# Fitting an antibody to a bacterial hemerythrin

How do you grip a surface that is both greasy and charged? This site on a bacterial hemerythrin HHE cation-binding protein is mostly helical, with flexible methionines lying among polar side chains. A binder has to cover the first kind without leaving the second stripped of water and short of partners.

The target sequence is METISSFLTQDHRACDEEFASMENEVASENWEEANTKLIKFSNDLLHHFDMEEKVMFSAFESKTGMTQGPTAMMRMEHEQMRGLLEDLKNDVNSTDKNHFFGVSESLMMLMQQHNMKEEQMLYAMADAHLGDAVSDVVENMKAI

The starting antibody Fv is VH: QITLKESGPTLVKPTQTLTLTCTVSGFSPRLPRDHWIRQPPGKALEWLGVILDNGKAFYNAAFMSRLTITKDNSKNQVVLTMNNMDPVDTATYYCARSDVVPPVLRYWGQGTLVTVSS VL: DIQMTQSPSSLSASVGDRVTITCKASQDIYYFLAWYQQKPGKAPKLLIYDATNRRTGVPDRFSGSGYGTDFTFTISSLQPEDIATYFCQQYLSLPLTFGQGTKLEIK

Predicted complex (target, then binder):
């Protein structure tokens, strides 16, 4: 049975692969392909945030009454990552390899800790608290 | 190497608005989160809120209705504005900066005591 | 909000003693816990992060342990310069929350 945990963790791994692919193109200074990979990564990461913010976090917050707490922390970290995506776009457009890897290192560090908190804590809490509604939440995320 | 310094009034009358400025100097981490925290005399630290490099702020719900945090990256300043001060708001106010990993309050200012009294 | 409860609230010990302070979270915070030292009239200083990791430059006598809800901070051999208040802090959830502190004095 597909759960919030299994669905969103799989999406994390897909985004991780796209991030690595983008970095490989920048390392080789393949700027046209780097831009293509950046657009793919950015779109997929932002789509991941939309699924969480618009569907899963909202459902969890409504069910539990927690409008602060772990989802507030995750929403804050999403805003940080949106800013880093804009910095990466600027660096690829200006072909600034050194600044790009400084920014991408920060993004990787944030993503790793962020994803660990979601996978180890928040997704399990959401599956437990949402109970019978989990399959509907997963289907609604897929519709985004 | 990094230093943070709070500045502003040390005495405020009830109902007045407090404005404190945190000036940050030294190297800047790539992903700073700048926090305001206060410590009432003899009591636990209370987190007030945080502002990200892009100007987005997140607040403790207990203070959200009267609290604004802003920043000016060109001046390396983070500003706390807290409306409708009350004697219970008497505290030492700190600014602090955290990193991404670990997301802990690594750098603190010296703090400034704000007394709210008629 | 996640409440952090420290014990004891104050403690007197002799130089060379082993000192133990505990911190209990009101819900599972996994390892997302830090310990701070605050000397009189000074800002807090980070000592331990992620429950067990010493910050660079922090002496070996300081250590942390625990996972979940129950955490322990230990000074293996108390030194005179360790007079301070010690706080735990969780960073799993907003708002960030702190323990009420443990005031440590030398006998």

Numbering runs sequentially along each chain. Antibody residues are marked heavy or light, and the others belong to the target. All structures and outcomes here are computed, not measured.

## Light Y31K

Does light Y31K make a better binder than the start? No, it is predicted to be about equal. The tyrosine rests against target M116, while lysine only grazes it, suggesting that this contact matters little. The start remains the running best.

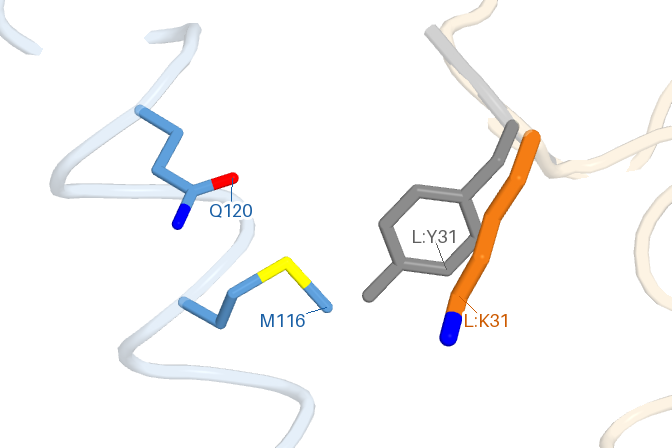
Light Y31K beside target M116 and Q120, with the old side chain gray, the new one orange and target residues blue. Each close-up shows one of several predicted models, with close polar atoms joined by dashes; only those that persist from model to model count as bonds in the text.

## Heavy A57K and light Y30I

Are heavy A57K and light Y30I favourable together? Yes, predicted binding improves, and both carry forward.

Light 30 gives up a hydrogen bond to the backbone of target Q120, keeps M121 and picks up M116. Isoleucine plausibly suits these nonpolar methionines. Heavy 57 has no steady contact either way, but neighbouring heavy K56 now meets target E79, so either change could contribute.

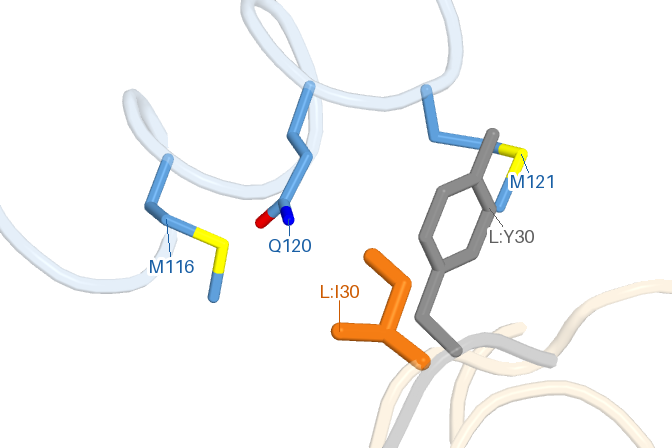
Light Y30I with target M116, Q120 and M121.

## Heavy P102D

Should heavy P102D go into affinity maturation? No, it is predicted to undermine binding. Neither residue steadily touches the target, and heavy R30 even gains a hydrogen bond to target H99, so contacts don't explain the loss. Proline may help shape the CDR-H3 loop.

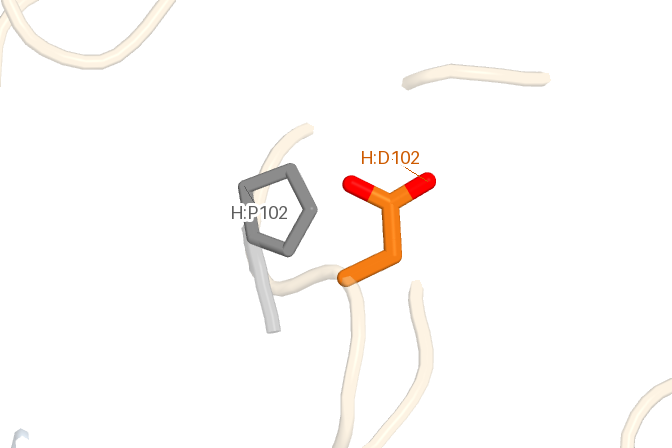
Heavy P102D, with no target residue close enough to draw.

## Heavy F58L

If we make heavy F58L, do we lose affinity? Yes, predicted affinity falls sharply. Phenylalanine spans target R75 and M76, whereas leucine reaches only M76. A flat ring can lie along an arginine, which may be why a smaller hydrophobic group substitutes poorly.

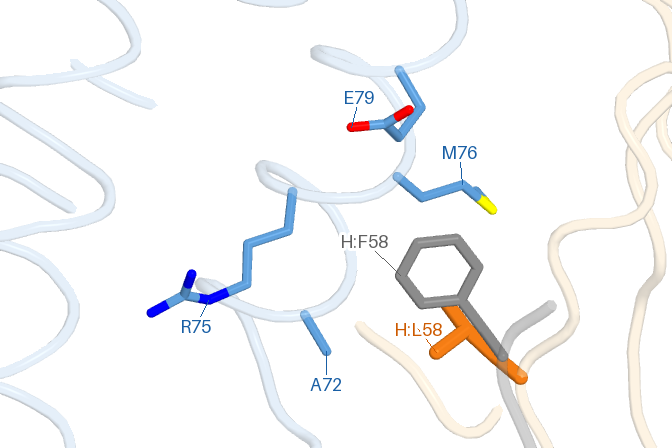
Heavy F58L with target A72, R75, M76 and E79.

## Heavy V50H and light L94S

Are heavy V50H and light L94S likely to reinforce the interaction? No, modelled binding is far weaker.

In the running best, heavy V50 brushes target M76, and light L94 sits against A72 and M73. Both replacements bring polarity to this greasy patch, a possible cause, but the variant cannot be placed reliably enough to read its contacts.

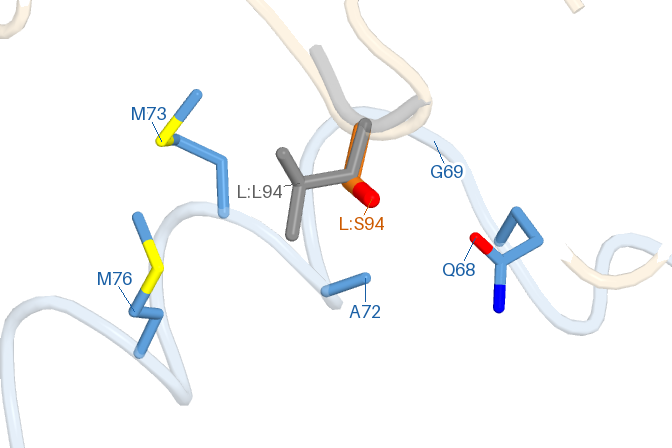
Light L94S laid onto the earlier pose, near target G69, A72 and M73.

## Heavy R33Q and light L92F

Does heavy R33Q with light L92F beat the running best? Yes, it is predicted to bind better, and both changes are adopted.

Glutamine at heavy 33 keeps the hydrogen bond to target Q80 while shedding a positive charge and contact with M76. The light 92 ring adds target P70 to K117 and M121. This trial alone cannot divide the credit.

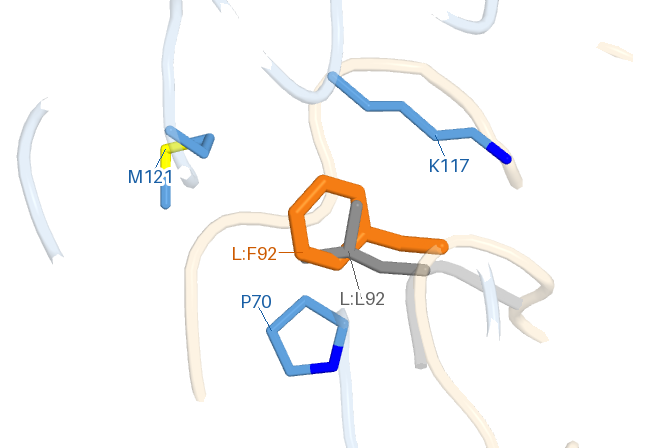
Light L92F with target P70, K117 and M121.

## Heavy Q33L and heavy L52K

Would heavy Q33L with heavy L52K favour binding? The prediction is neutral, so the running best stands. The positions roughly swap jobs: heavy 33 loses its hydrogen bond to target Q80 and gains M76, while heavy 52 does the reverse. The exchanges may cancel.

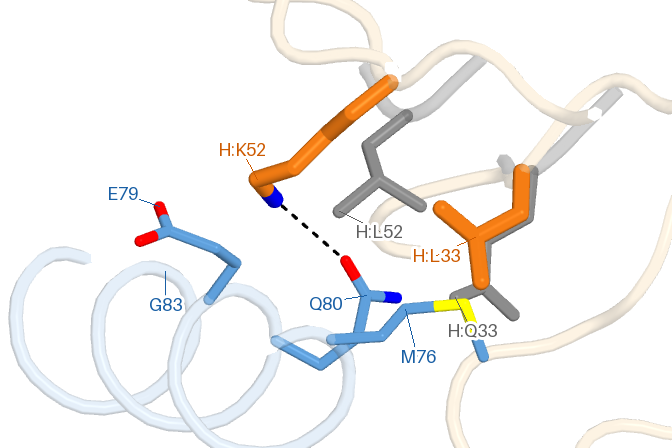
Heavy L52K and Q33L with target M76, E79 and Q80.

## Heavy L52Y and light F92Q

Do heavy L52Y and light F92Q belong in the next round? No, expected binding drops steeply.

Tyrosine adds a hydrogen bond to the backbone of target M76, but heavy N54 loses its bond to E79. Glutamine at light 92 keeps target K117 and lets go of P70 and M121. Lost nonpolar packing could be responsible, as could the tyrosine's bulk.

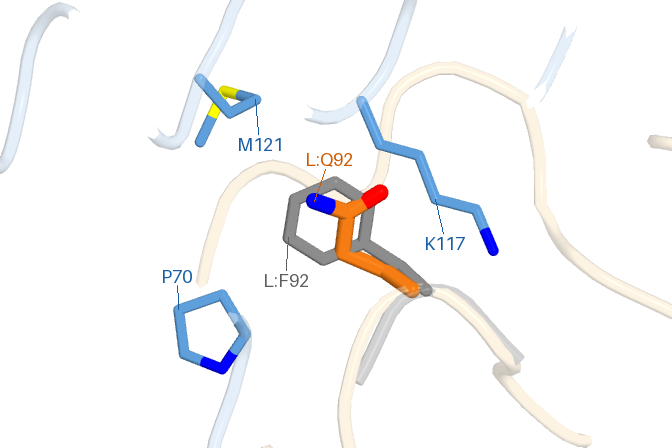
Light F92Q with target P70, K117 and M121.

## Heavy N54T and heavy F58L

Do heavy N54T and heavy F58L cost affinity? Yes, the predicted loss is large. Threonine fails to keep the hydrogen bond to target E79, and leucine again misses R75. Since heavy F58L is damaging alone, the threonine's share is unclear.

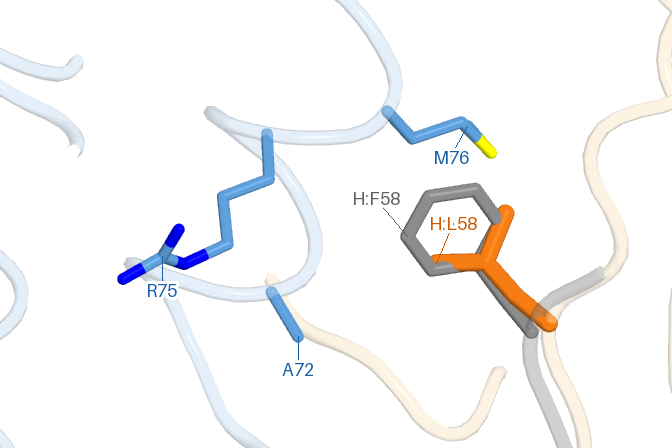
Heavy F58L with target A72, R75 and M76.

## Heavy R30K and light D50Y

Will heavy R30K and light D50Y strengthen the interaction? No, it is predicted to stay about the same, and neither is kept. Lysine finds a hydrogen bond to target S106, while tyrosine replaces a bond to Q113 with packing. Lost polar links to target E79 may offset the gains.

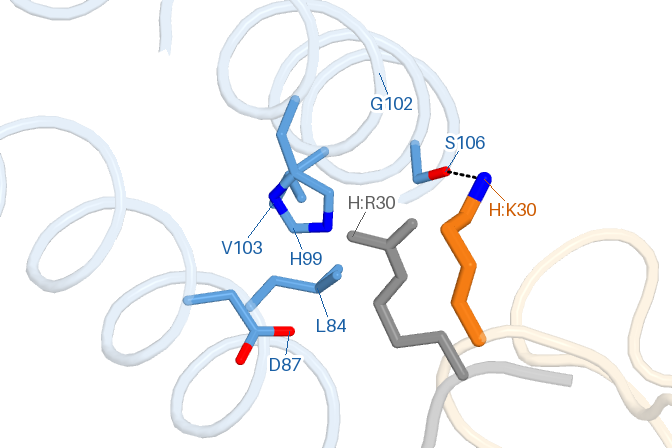
Heavy R30K with target L84, D87, H99 and S106.

## Light S93K

Is light S93K an improvement on the running best? No, its computed binding is worse. Serine hydrogen-bonds to the backbone of target G69. Lysine touches G69 and P70 but loses that bond, and the backbone bond from light L94 to G69 goes too. The small hydroxyl probably helps seat this loop.

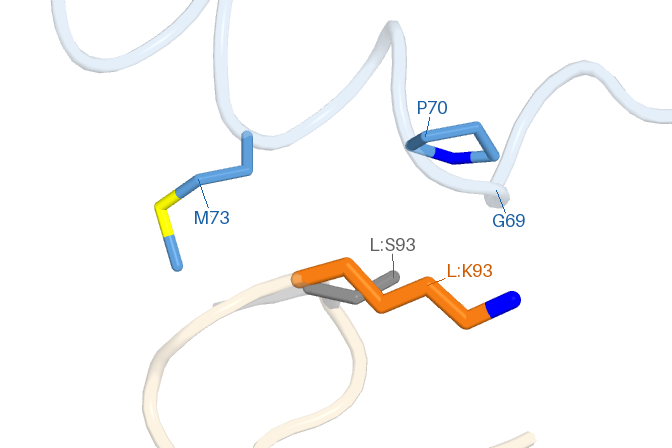
Light S93K with target G69, P70 and M73.

## Heavy F58L and light F32V

Is pairing heavy F58L with light F32V favourable? No, it is strongly unfavourable for predicted binding. Contact with target R75 disappears again. Light F32 covers target Q113, M116 and K117, whereas valine reaches only K117, although this trial cannot isolate what that costs.

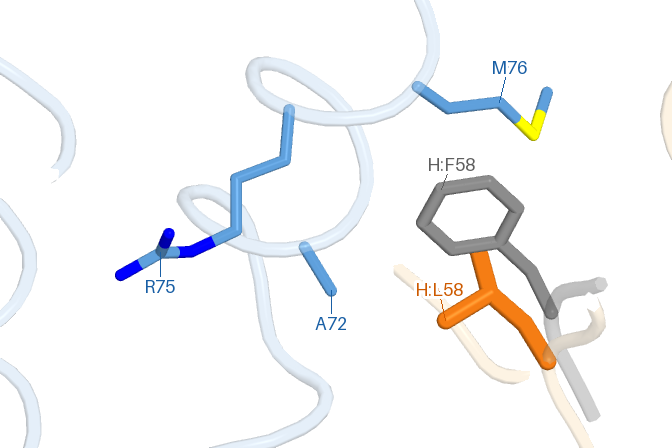
Heavy F58L beside target A72, R75 and M76.

## Light Y31K and light L94N

Should light Y31K and light L94N go forward? They look optional, with modelled binding about level, and are left out.

Lysine still touches target M116. Asparagine retains M73 but loses A72 and the backbone bond to G69. New heavy-chain contacts, including heavy F58 against target A72, may compensate. Apparently light 94 can tolerate some polarity.

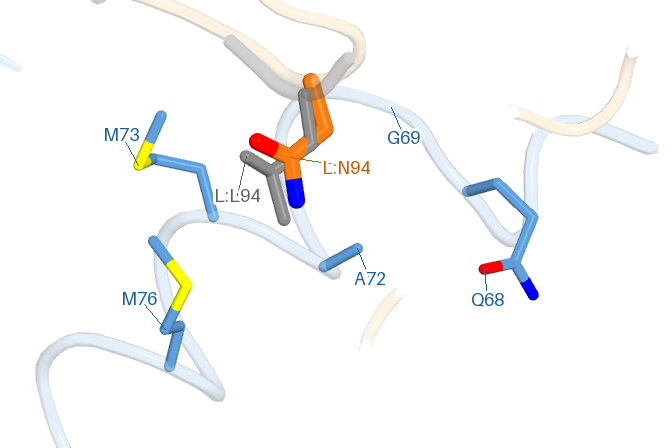
Light L94N with target G69, A72 and M73.

## Light F92L

If we restore leucine with light F92L, do we lose affinity? No, predicted affinity rises, giving a new running best.

Leucine releases target P70 but holds K117 and M121. Elsewhere, heavy L31 and V100 gain contacts with target Q80 as heavy Q33 loses its hydrogen bond there, so the smaller residue may let the interface settle differently. The reversal also points to heavy R33Q as the useful half of the earlier pair.

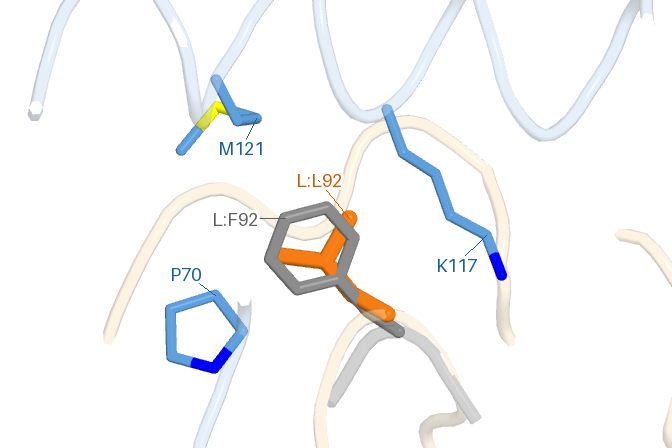
Light F92L with target P70, K117 and M121.

## Heavy N54Y and heavy K56S

Are heavy N54Y and heavy K56S likely to reinforce binding? No, they are predicted to weaken it. Tyrosine hydrogen-bonds to target D87 and the G83 backbone, and serine takes over the bond to E79. But packing is lost elsewhere, including heavy L31 against target G83, which may outweigh the new bonds.

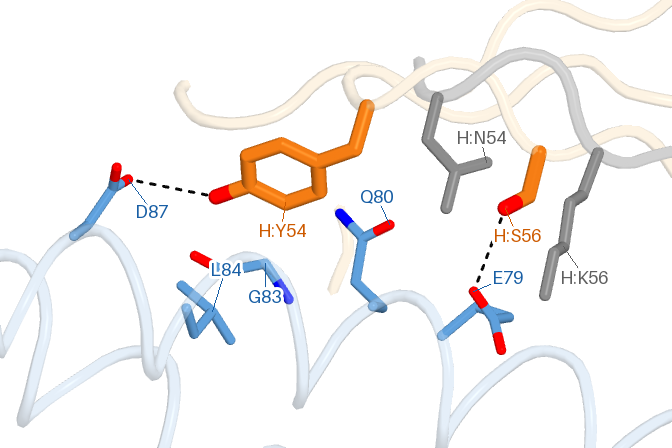
Heavy N54Y and K56S with target E79, G83 and D87.

## What this target wants

The overall best carries heavy R33Q, heavy A57K and light Y30I. It is predicted to bind far better than the start, with a confidently modelled interface.

Its sequence is VH: QITLKESGPTLVKPTQTLTLTCTVSGFSPRLPQDHWIRQPPGKALEWLGVILDNGKKFYNAAFMSRLTITKDNSKNQVVLTMNNMDPVDTATYYCARSDVVPPVLRYWGQGTLVTVSS VL: DIQMTQSPSSLSASVGDRVTITCKASQDIIYFLAWYQQKPGKAPKLLIYDATNRRTGVPDRFSGSGYGTDFTFTISSLQPEDIATYFCQQYLSLPLTFGQGTKLEIK

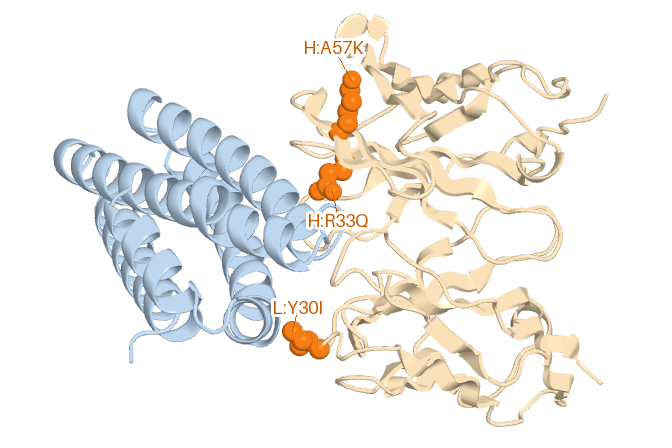
The final complex, with the target pale blue, the binder pale orange and changed side chains as orange spheres.

The predictions most clearly favour an aromatic ring at heavy 58, across target R75 and M76. Around target M116, K117 and M121 they favour nonpolar cover: leucine over phenylalanine at light 92 and, on evidence from paired changes only, isoleucine at light 30 and phenylalanine at light 32.

Among polar positions, they prefer glutamine to arginine at heavy 33, beside target Q80, and serine to lysine at light 93, near G69. The best design also keeps heavy N54 and K56 against target E79.

The predictions argue against leucine at heavy 58, aspartate in place of heavy P102, and combining heavy V50H with light L94S or heavy L52Y with light F92Q. Extra hydrogen bonds do not guarantee better computed binding when existing packing is lost along the way.